The nanobody covered a mostly helical face of a plasmid stabilization protein from an unclassified Dyadobacter, together with the edge of an adjoining strand. This surface combined exposed hydrophobic side chains with several lysines, arginines and glutamines. All structures and binding effects described here came from computation rather than experiment.

Target sequence, possibly a single domain of the protein: MVVLFVNRFRKDLKSVPQNVRKKVFDVIQKLEAAESLEKSGLDCRKMEGQKSHEHYYRIRIGDWRIGVEYIHPDVTLLRVLSRGEIYKSFP

Starting nanobody sequence: EVQLVESGGGVVQPGGSLRLSCVASRIISSDNIMAWYRQTPGNQRDWLATIMPDGSTYYADSVKGRFTVSRDNAKNTVYLQMNSLRPEDTALYYCRDFNNNYWGQGTLVTVSS

Predicted structure:
Amino acid sequence: MVVLFVNRFRKDLKSVPQNVRKKVFDVIQKLEAAESLEKSGLDCRKMEGQKSHEHYYRIRIGDWRIGVEYIHPDVTLLRVLSRGEIYKSFP
Amino acid sequence: EVQLVESGGGVVQPGGSLRLSCVASRIISSDNIMAWYRQTPGNQRDWLATIMPDGSTYYADSVKGRFTVSRDNAKNTVYLQMNSLRPEDTALYYCRDFNNNYWGQGTLVTVSS
Repeated sequence: MVVLFVNRFRKDLKSVPQNVRKKVFDVIQKLEAAESLEKSGLDCRKMEGQKSHEHYYRIRIGDWRIGVEYIHPDVTLLRVLSRGEIYKSFP
Repeated sequence: EVQLVESGGGVVQPGGSLRLSCVASRIISSDNIMAWYRQTPGNQRDWLATIMPDGSTYYADSVKGRFTVSRDNAKNTVYLQMNSLRPEDTALYYCRDFNNNYWGQGTLVTVSS
């Protein structure tokens, strides 16, 4: 798949622990190798309470979450936030 | 359009060192995230190292402590310093610009006695 970054995601990376930043690059490798988000082997779920045109998902990395927009074959990395924070701030 | 050209590959003995370079055809934005990957025949590209715009660096466990990524924005160049090379490091090495999804053509590293 095609993996894209936004500026907010790059800023979020500065606020996460070093081991989480490393895991983000491991996740990117898996996403690019996969045919779809569902086939990536990642712990991903669609965000609740969305409108029909919204395509927001989160990928779990321990106590952290990557917030993404998924419109096949594009995965756009929007946020990386703590578990509690992502449900308050994402989308 | 940016073209990325890797160089510095070659044949080296186990325990040896090489420095790879990745030169961009035009100025890379200071906001670009740059990375190094490698690939063996029949396998997917493996992530090795990333350098962030702020200069922070991240490494795969397989190369941490042996490889160092750096950048020189004045020269539009990203480097991979490879030390303590092993036969399993034999691969085609690529640099990548994440912001524009650009890849180089690769430079071959062979670690052989």

Residues were numbered sequentially along each chain, not by an antibody scheme. Each variant was made from, and compared with, the best design up to that point, called the template. All mutations were in the binder.

The pair I33D and T50I was predicted to destabilize the complex greatly. Ile33 in CDR1 had packed against target Phe5, Arg10 and Phe25, and Thr50 in CDR2 against the same Phe25, whereas the variant could not be placed reliably. A carboxylate would be costly to bury beside two aromatic rings, but the bulkier Ile50 may also have contributed.

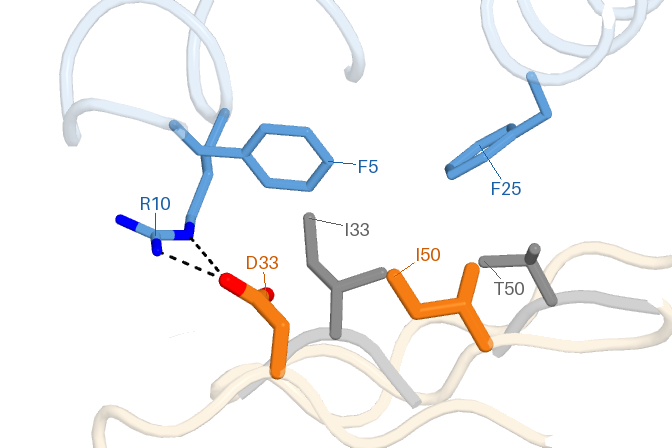
I33D and T50I are shown with Phe5, Arg10 and Phe25, with old side chains in gray, new ones in orange and target residues in blue. Only one of the repeated predictions is pictured each time, with dashes for its possible hydrogen bonds; only those that persist from model to model count as bonds in the text.

D31Y, in CDR1, was strongly disfavored by the calculation. Asp31 had only grazed target Arg10, yet with tyrosine no dependable binding mode emerged. So marginal a contact did not explain the result, although an acid may suit this basic region better than a large ring.

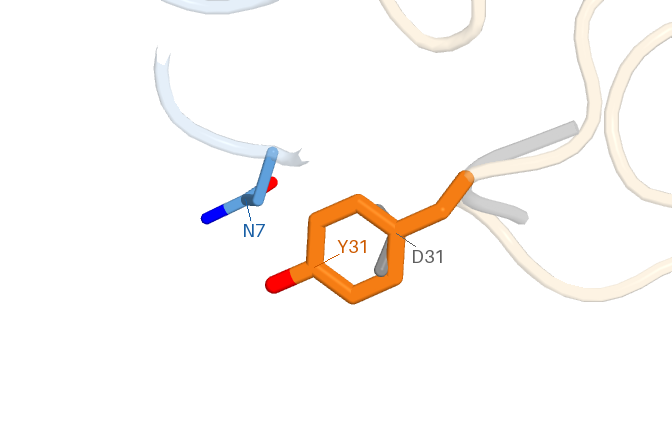
D31Y is shown near target Asn7, with the variant overlaid on the template's pose.

Y58L, in CDR2, was predicted to stabilize the complex, and the variant became the template. Tyr58 had lain against target Gln18, Arg21 and Phe25 and hydrogen-bonded to Arg21. Leucine gave up that bond but kept all three packing partners. In addition, binder Pro53 now met target Lys14, and binder Thr57 gained a backbone hydrogen bond to target Gln18. The smaller side chain probably let the loop settle closer to the target.

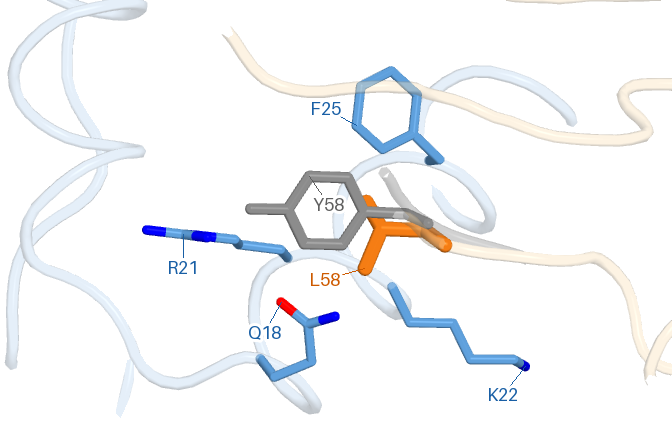
Y58L is shown with target Gln18, Arg21, Lys22 and Phe25.

The calculation favored T57Q with Y59F, and both CDR2 mutations were carried forward. Gln57 retained the backbone hydrogen bond to target Gln18, while Phe59, like the tyrosine before it, only brushed target Lys22. These unchanged contacts did not account for the gain, and neither mutation could be credited alone.

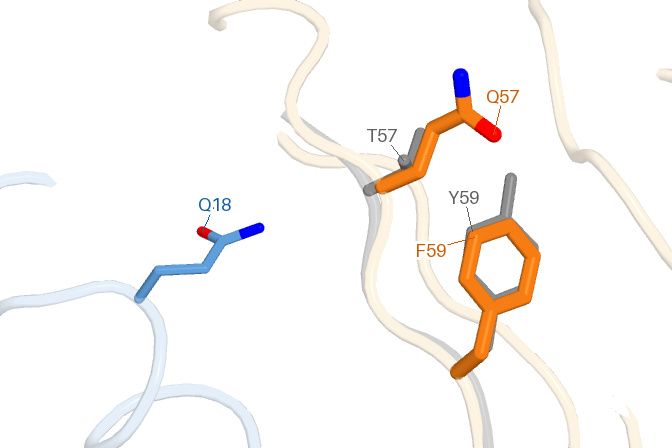
T57Q and Y59F are shown with target Gln18.

Combining M52Y with F98W was predicted to be highly destabilizing. In the template, Met52 of CDR2 rested on target Leu13, Lys14 and Arg21, and Phe98 of CDR3 on target Phe5 and Phe25. The variant had no well-defined position on the target. Both replacements were larger, so either may have crowded its site.

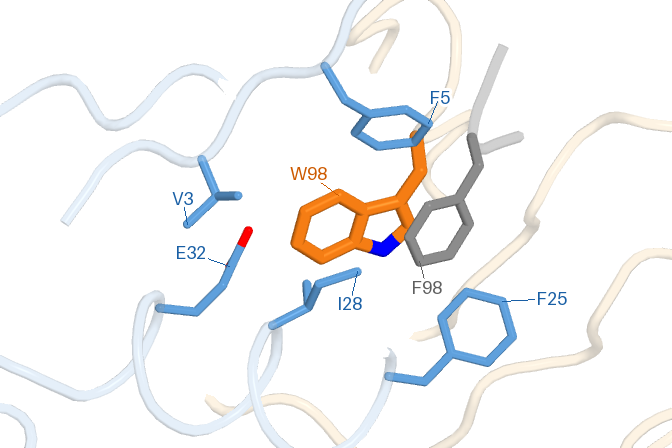
F98W is shown with target Val3, Phe5, Phe25, Ile28 and Glu32.

I33M together with D54K was heavily disfavored. Met33 kept the isoleucine's contact with target Arg10 and also reached Leu13. In CDR2, however, Lys54 found no lasting partner where Asp54 had formed a salt bridge with target Arg21, and framework Arg45 lost its backbone hydrogen bond to target Gln29. Placing a positive charge near an arginine was the likelier cause, though the mutations were not separated.

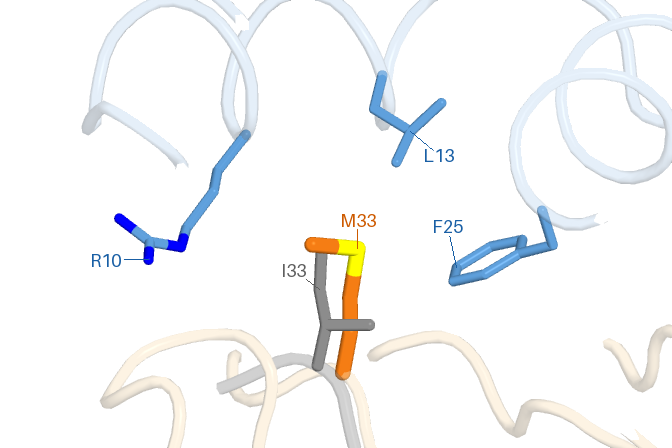
I33M is shown with target Arg10, Leu13 and Phe25.

F98Y left the predicted stability essentially unchanged, and the template was retained. Tyrosine packed against target Phe5 and Phe25 just as phenylalanine had. The site apparently accommodated the added hydroxyl without benefiting from it.

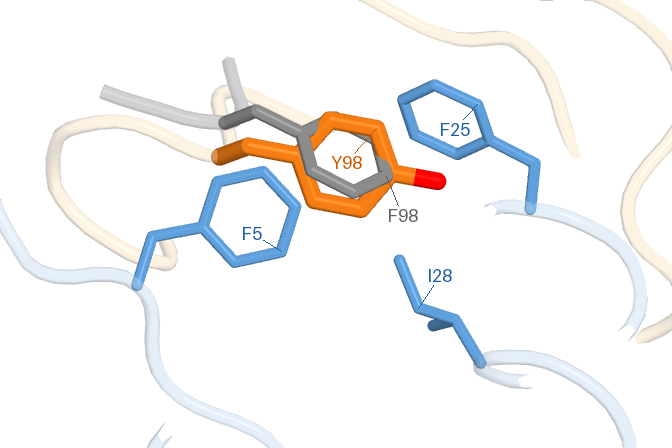
F98Y is shown with target Phe5, Phe25 and Ile28.

N99G, in CDR3, was predicted to destabilize the complex. Asn99 had packed against target Arg10, which glycine scarcely reached. Removing the side chain presumably left the arginine less well covered and may also have loosened the loop.

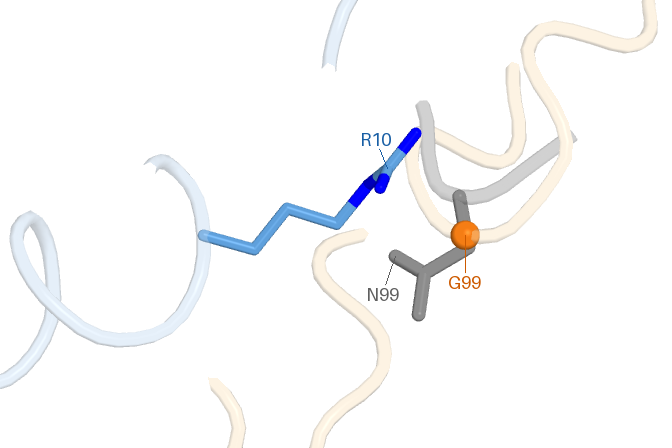
N99G is shown with target Arg10.

The variant carrying D31S and N99I was disfavored by the calculation. In this template Asp31 formed a salt bridge with target Lys14, which dwindled to a faint contact with serine. Ile99 likewise made little of the contact that asparagine had with target Arg10. Either loss could have mattered, since both replaced a residue chemically suited to a basic partner.

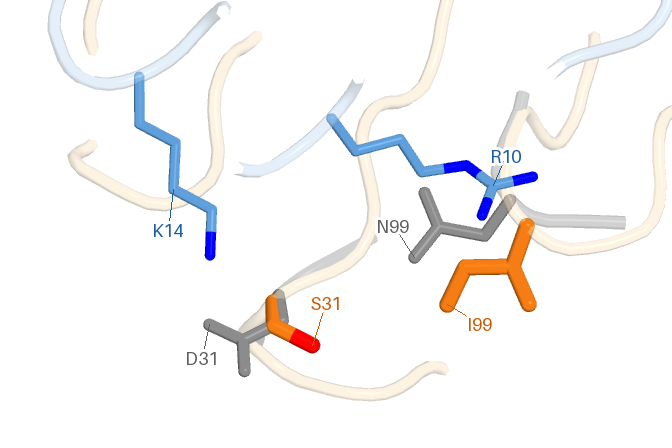
N99I and D31S are shown with target Arg10 and Lys14.

For F98K, the calculation predicted a large destabilization. Phe98 had lain against target Phe5 and Phe25, and with lysine no credible arrangement of the complex was found. Given that tyrosine was tolerated, this hydrophobic site appeared to suit an aromatic ring far better than a flexible, charged chain.

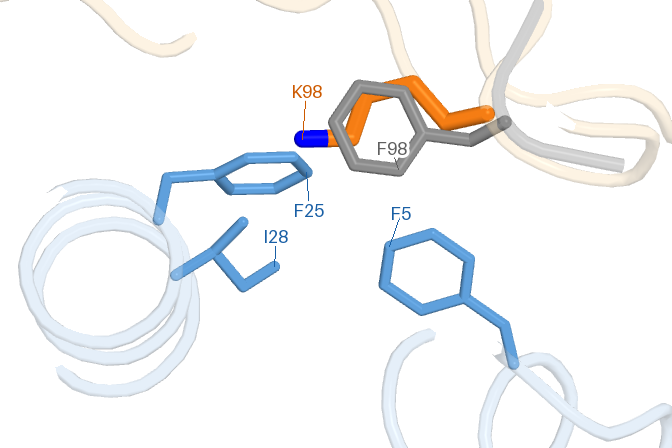
F98K is shown with target Phe5, Phe25 and Ile28, with the variant overlaid on the template's pose.

M52D paired with L58D was strongly disfavored. Met52 had covered target Leu13, Lys14 and Arg21, and Leu58 had covered target Gln18, Arg21 and Phe25, but the variant could not be positioned with confidence. Although basic residues lay nearby, short acids probably could not replace packing against hydrophobic groups and the aliphatic stems of lysine and arginine.

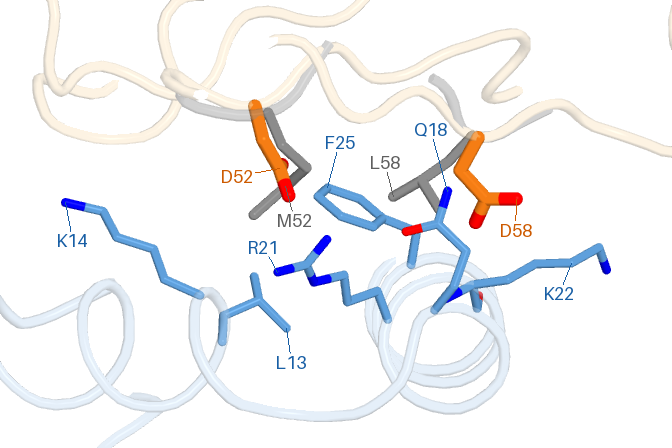
L58D and M52D are shown with target Leu13, Lys14, Gln18, Arg21, Lys22 and Phe25, with the variant overlaid on the template's pose.

M52Y with N99E was predicted to destabilize the complex severely. The template's contacts from Met52 to target Leu13, Lys14 and Arg21, and from Asn99 to target Arg10, gave way to an uncertain binding mode. Both variants containing Tyr52 behaved this way, which cast suspicion on the rigid ring without isolating it.

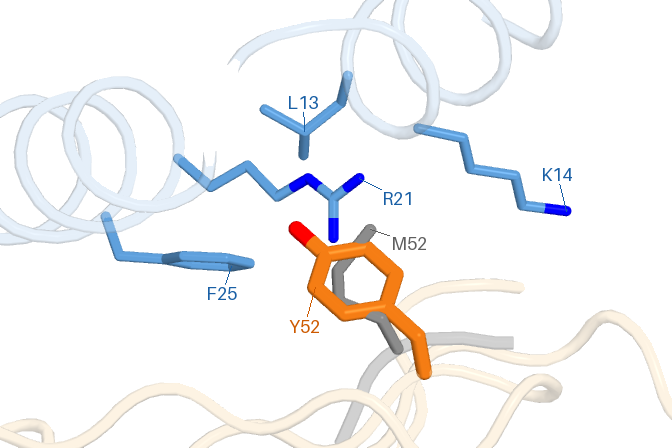
M52Y is shown with target Leu13, Lys14, Arg21 and Phe25.

The calculation disfavored D54G. The salt bridge from Asp54 to target Arg21 disappeared, glycine made no persistent contact, and binder Arg45 again lost its backbone hydrogen bond to target Gln29. This single mutation suggested that the acid helped hold the binder in place, consistent with the earlier variant containing Lys54.

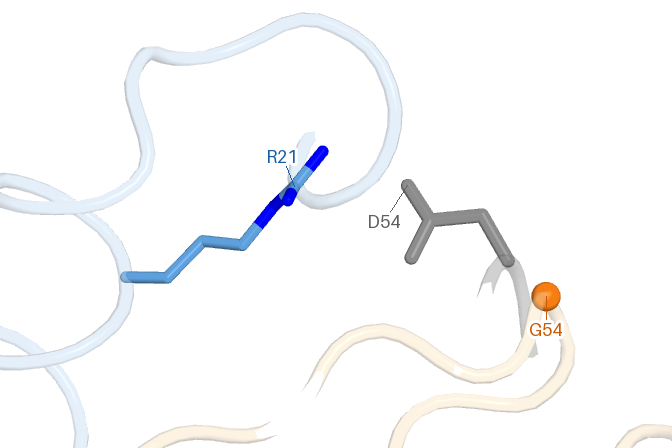
D54G is shown with target Arg21.

Introducing L58F and N99G together was predicted to be strongly destabilizing. Phe58 kept the leucine's contacts with target Gln18, Arg21 and Phe25 and added Lys22, but binder Gln57 lost its backbone hydrogen bond to Gln18. Gly99 no longer packed on target Arg10 and only skimmed Phe5. The penalty exceeded that of N99G alone, implicating the phenylalanine as well.

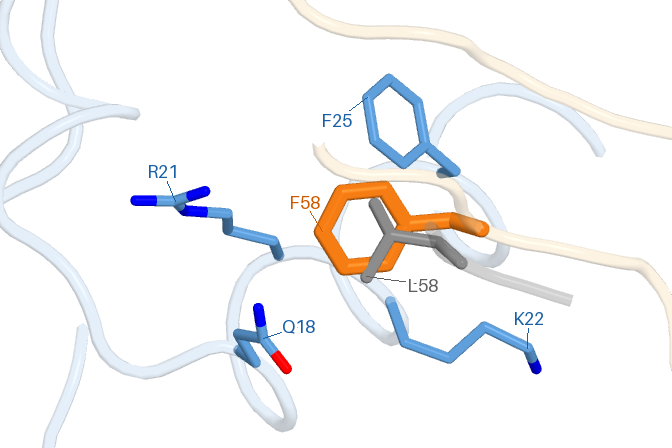
L58F is shown with target Gln18, Arg21, Lys22 and Phe25.

L58F by itself was strongly disfavored. The ring contacted target Gln18, Arg21 and Lys22 but lost the leucine's packing on Phe25, and the backbone hydrogen bond from binder Gln57 to Gln18 was again absent. New contacts from binder Trp47, Met52 and Ser56 to target Gln29, Phe25 and Gln18, respectively, did not compensate. Leucine had thus outperformed both tyrosine and phenylalanine, suggesting that a ring here kept CDR2 from seating well.

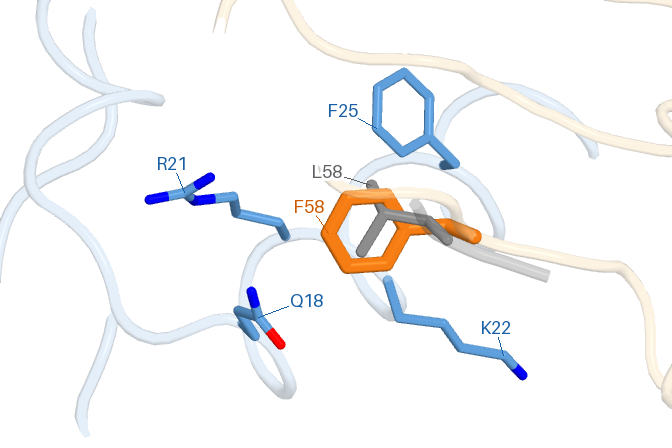
L58F is shown with target Gln18, Arg21, Lys22 and Phe25.

The combination of D31Q and S56L was predicted to destabilize the complex. Gln31 reduced the salt bridge with target Lys14 to a hydrogen bond. In CDR2, Leu56 exchanged the serine's hydrogen bond to target Arg21 for packing on Gln18 and Arg21, and binder Gln57 lost its backbone bond to Gln18. The added nonpolar contact apparently did not repay these polar losses, whose separate costs remained unknown.

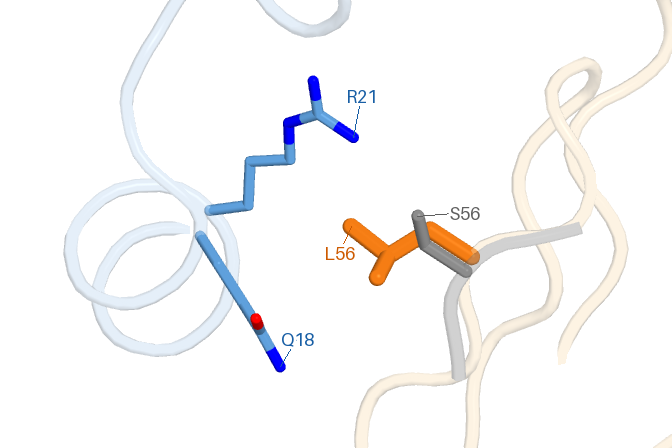
S56L is shown with target Gln18 and Arg21.

P53L was disfavored by the calculation. Leucine packed against target Lys14 as proline had, so the contacts offered no explanation. Proline restricts the backbone and may have helped maintain the shape of the CDR2 turn.

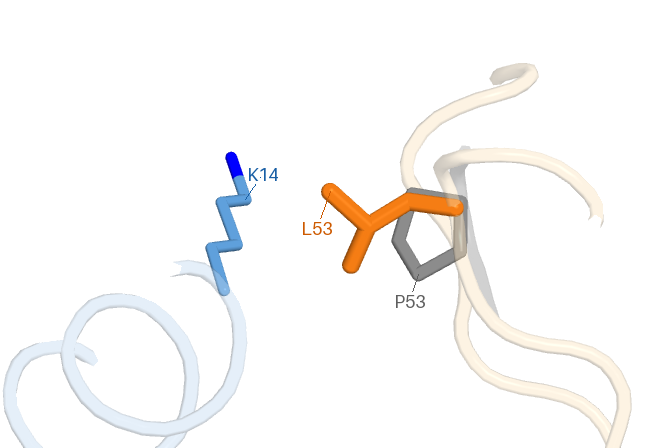
P53L is shown with target Lys14.

N101K, in CDR3, was predicted to destabilize the complex. Asn101 had lightly touched target Val3 and Phe5, whereas lysine packed against Val2 and Leu4 on the same strand. Binder Asn99 traded packing on target Arg10 for a hydrogen bond to it, and the distant salt bridge between binder Asp54 and target Arg21 was lost. The longer side chain may have shifted the whole binder at the expense of CDR2.

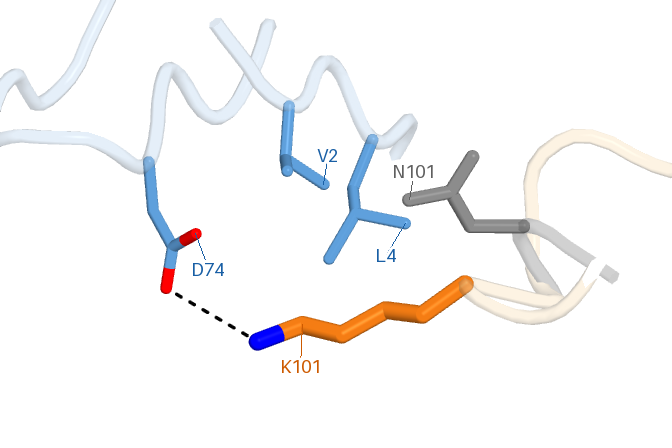
N101K is shown with target Val2, Leu4 and Asp74, with the template overlaid on the variant's pose.

The best design overall carried T57Q, Y58L and Y59F. It was strongly favored over the starting nanobody by the calculation, although its interface was predicted with only moderate confidence.

Final nanobody sequence: EVQLVESGGGVVQPGGSLRLSCVASRIISSDNIMAWYRQTPGNQRDWLATIMPDGSQLFADSVKGRFTVSRDNAKNTVYLQMNSLRPEDTALYYCRDFNNNYWGQGTLVTVSS

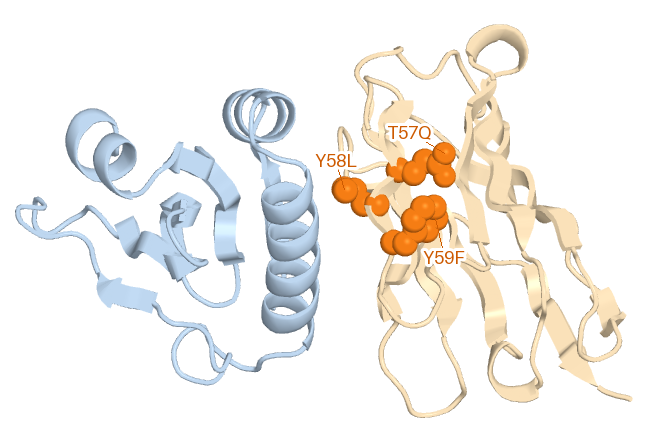
The final complex is shown with the target in pale blue, the binder in pale orange and the side chains that differ from the start as orange spheres.

Taken together, the predictions favored a binder that covered target Phe5 and Phe25 with phenylalanine or tyrosine at position 98, and fitted leucine at position 58 against target Gln18, Arg21 and Phe25. Binder Ile33, Thr50 and Met52 supplied further packing, but were only ever mutated alongside other residues. Framework residues 44 to 47 and 61, with Arg96 of CDR3, contacted the target helix running from Lys22 to Ala33 and were left untested.

Around this packing, the calculation preferred aspartates at binder positions 31 and 54, facing target Lys14 and Arg21, proline at 53, and asparagine at 99, against target Arg10. The best design also kept hydrogen bonds from binder Ser56 to target Arg21 and from the Gln57 backbone to target Gln18. The predictions argued against aromatic rings at binder positions 31 and 58, lysine at 98 or 101, and removal of the acid at 54. Less certainly, they argued against tyrosine at 52 and against acids in place of the hydrophobic residues at 33, 52 and 58.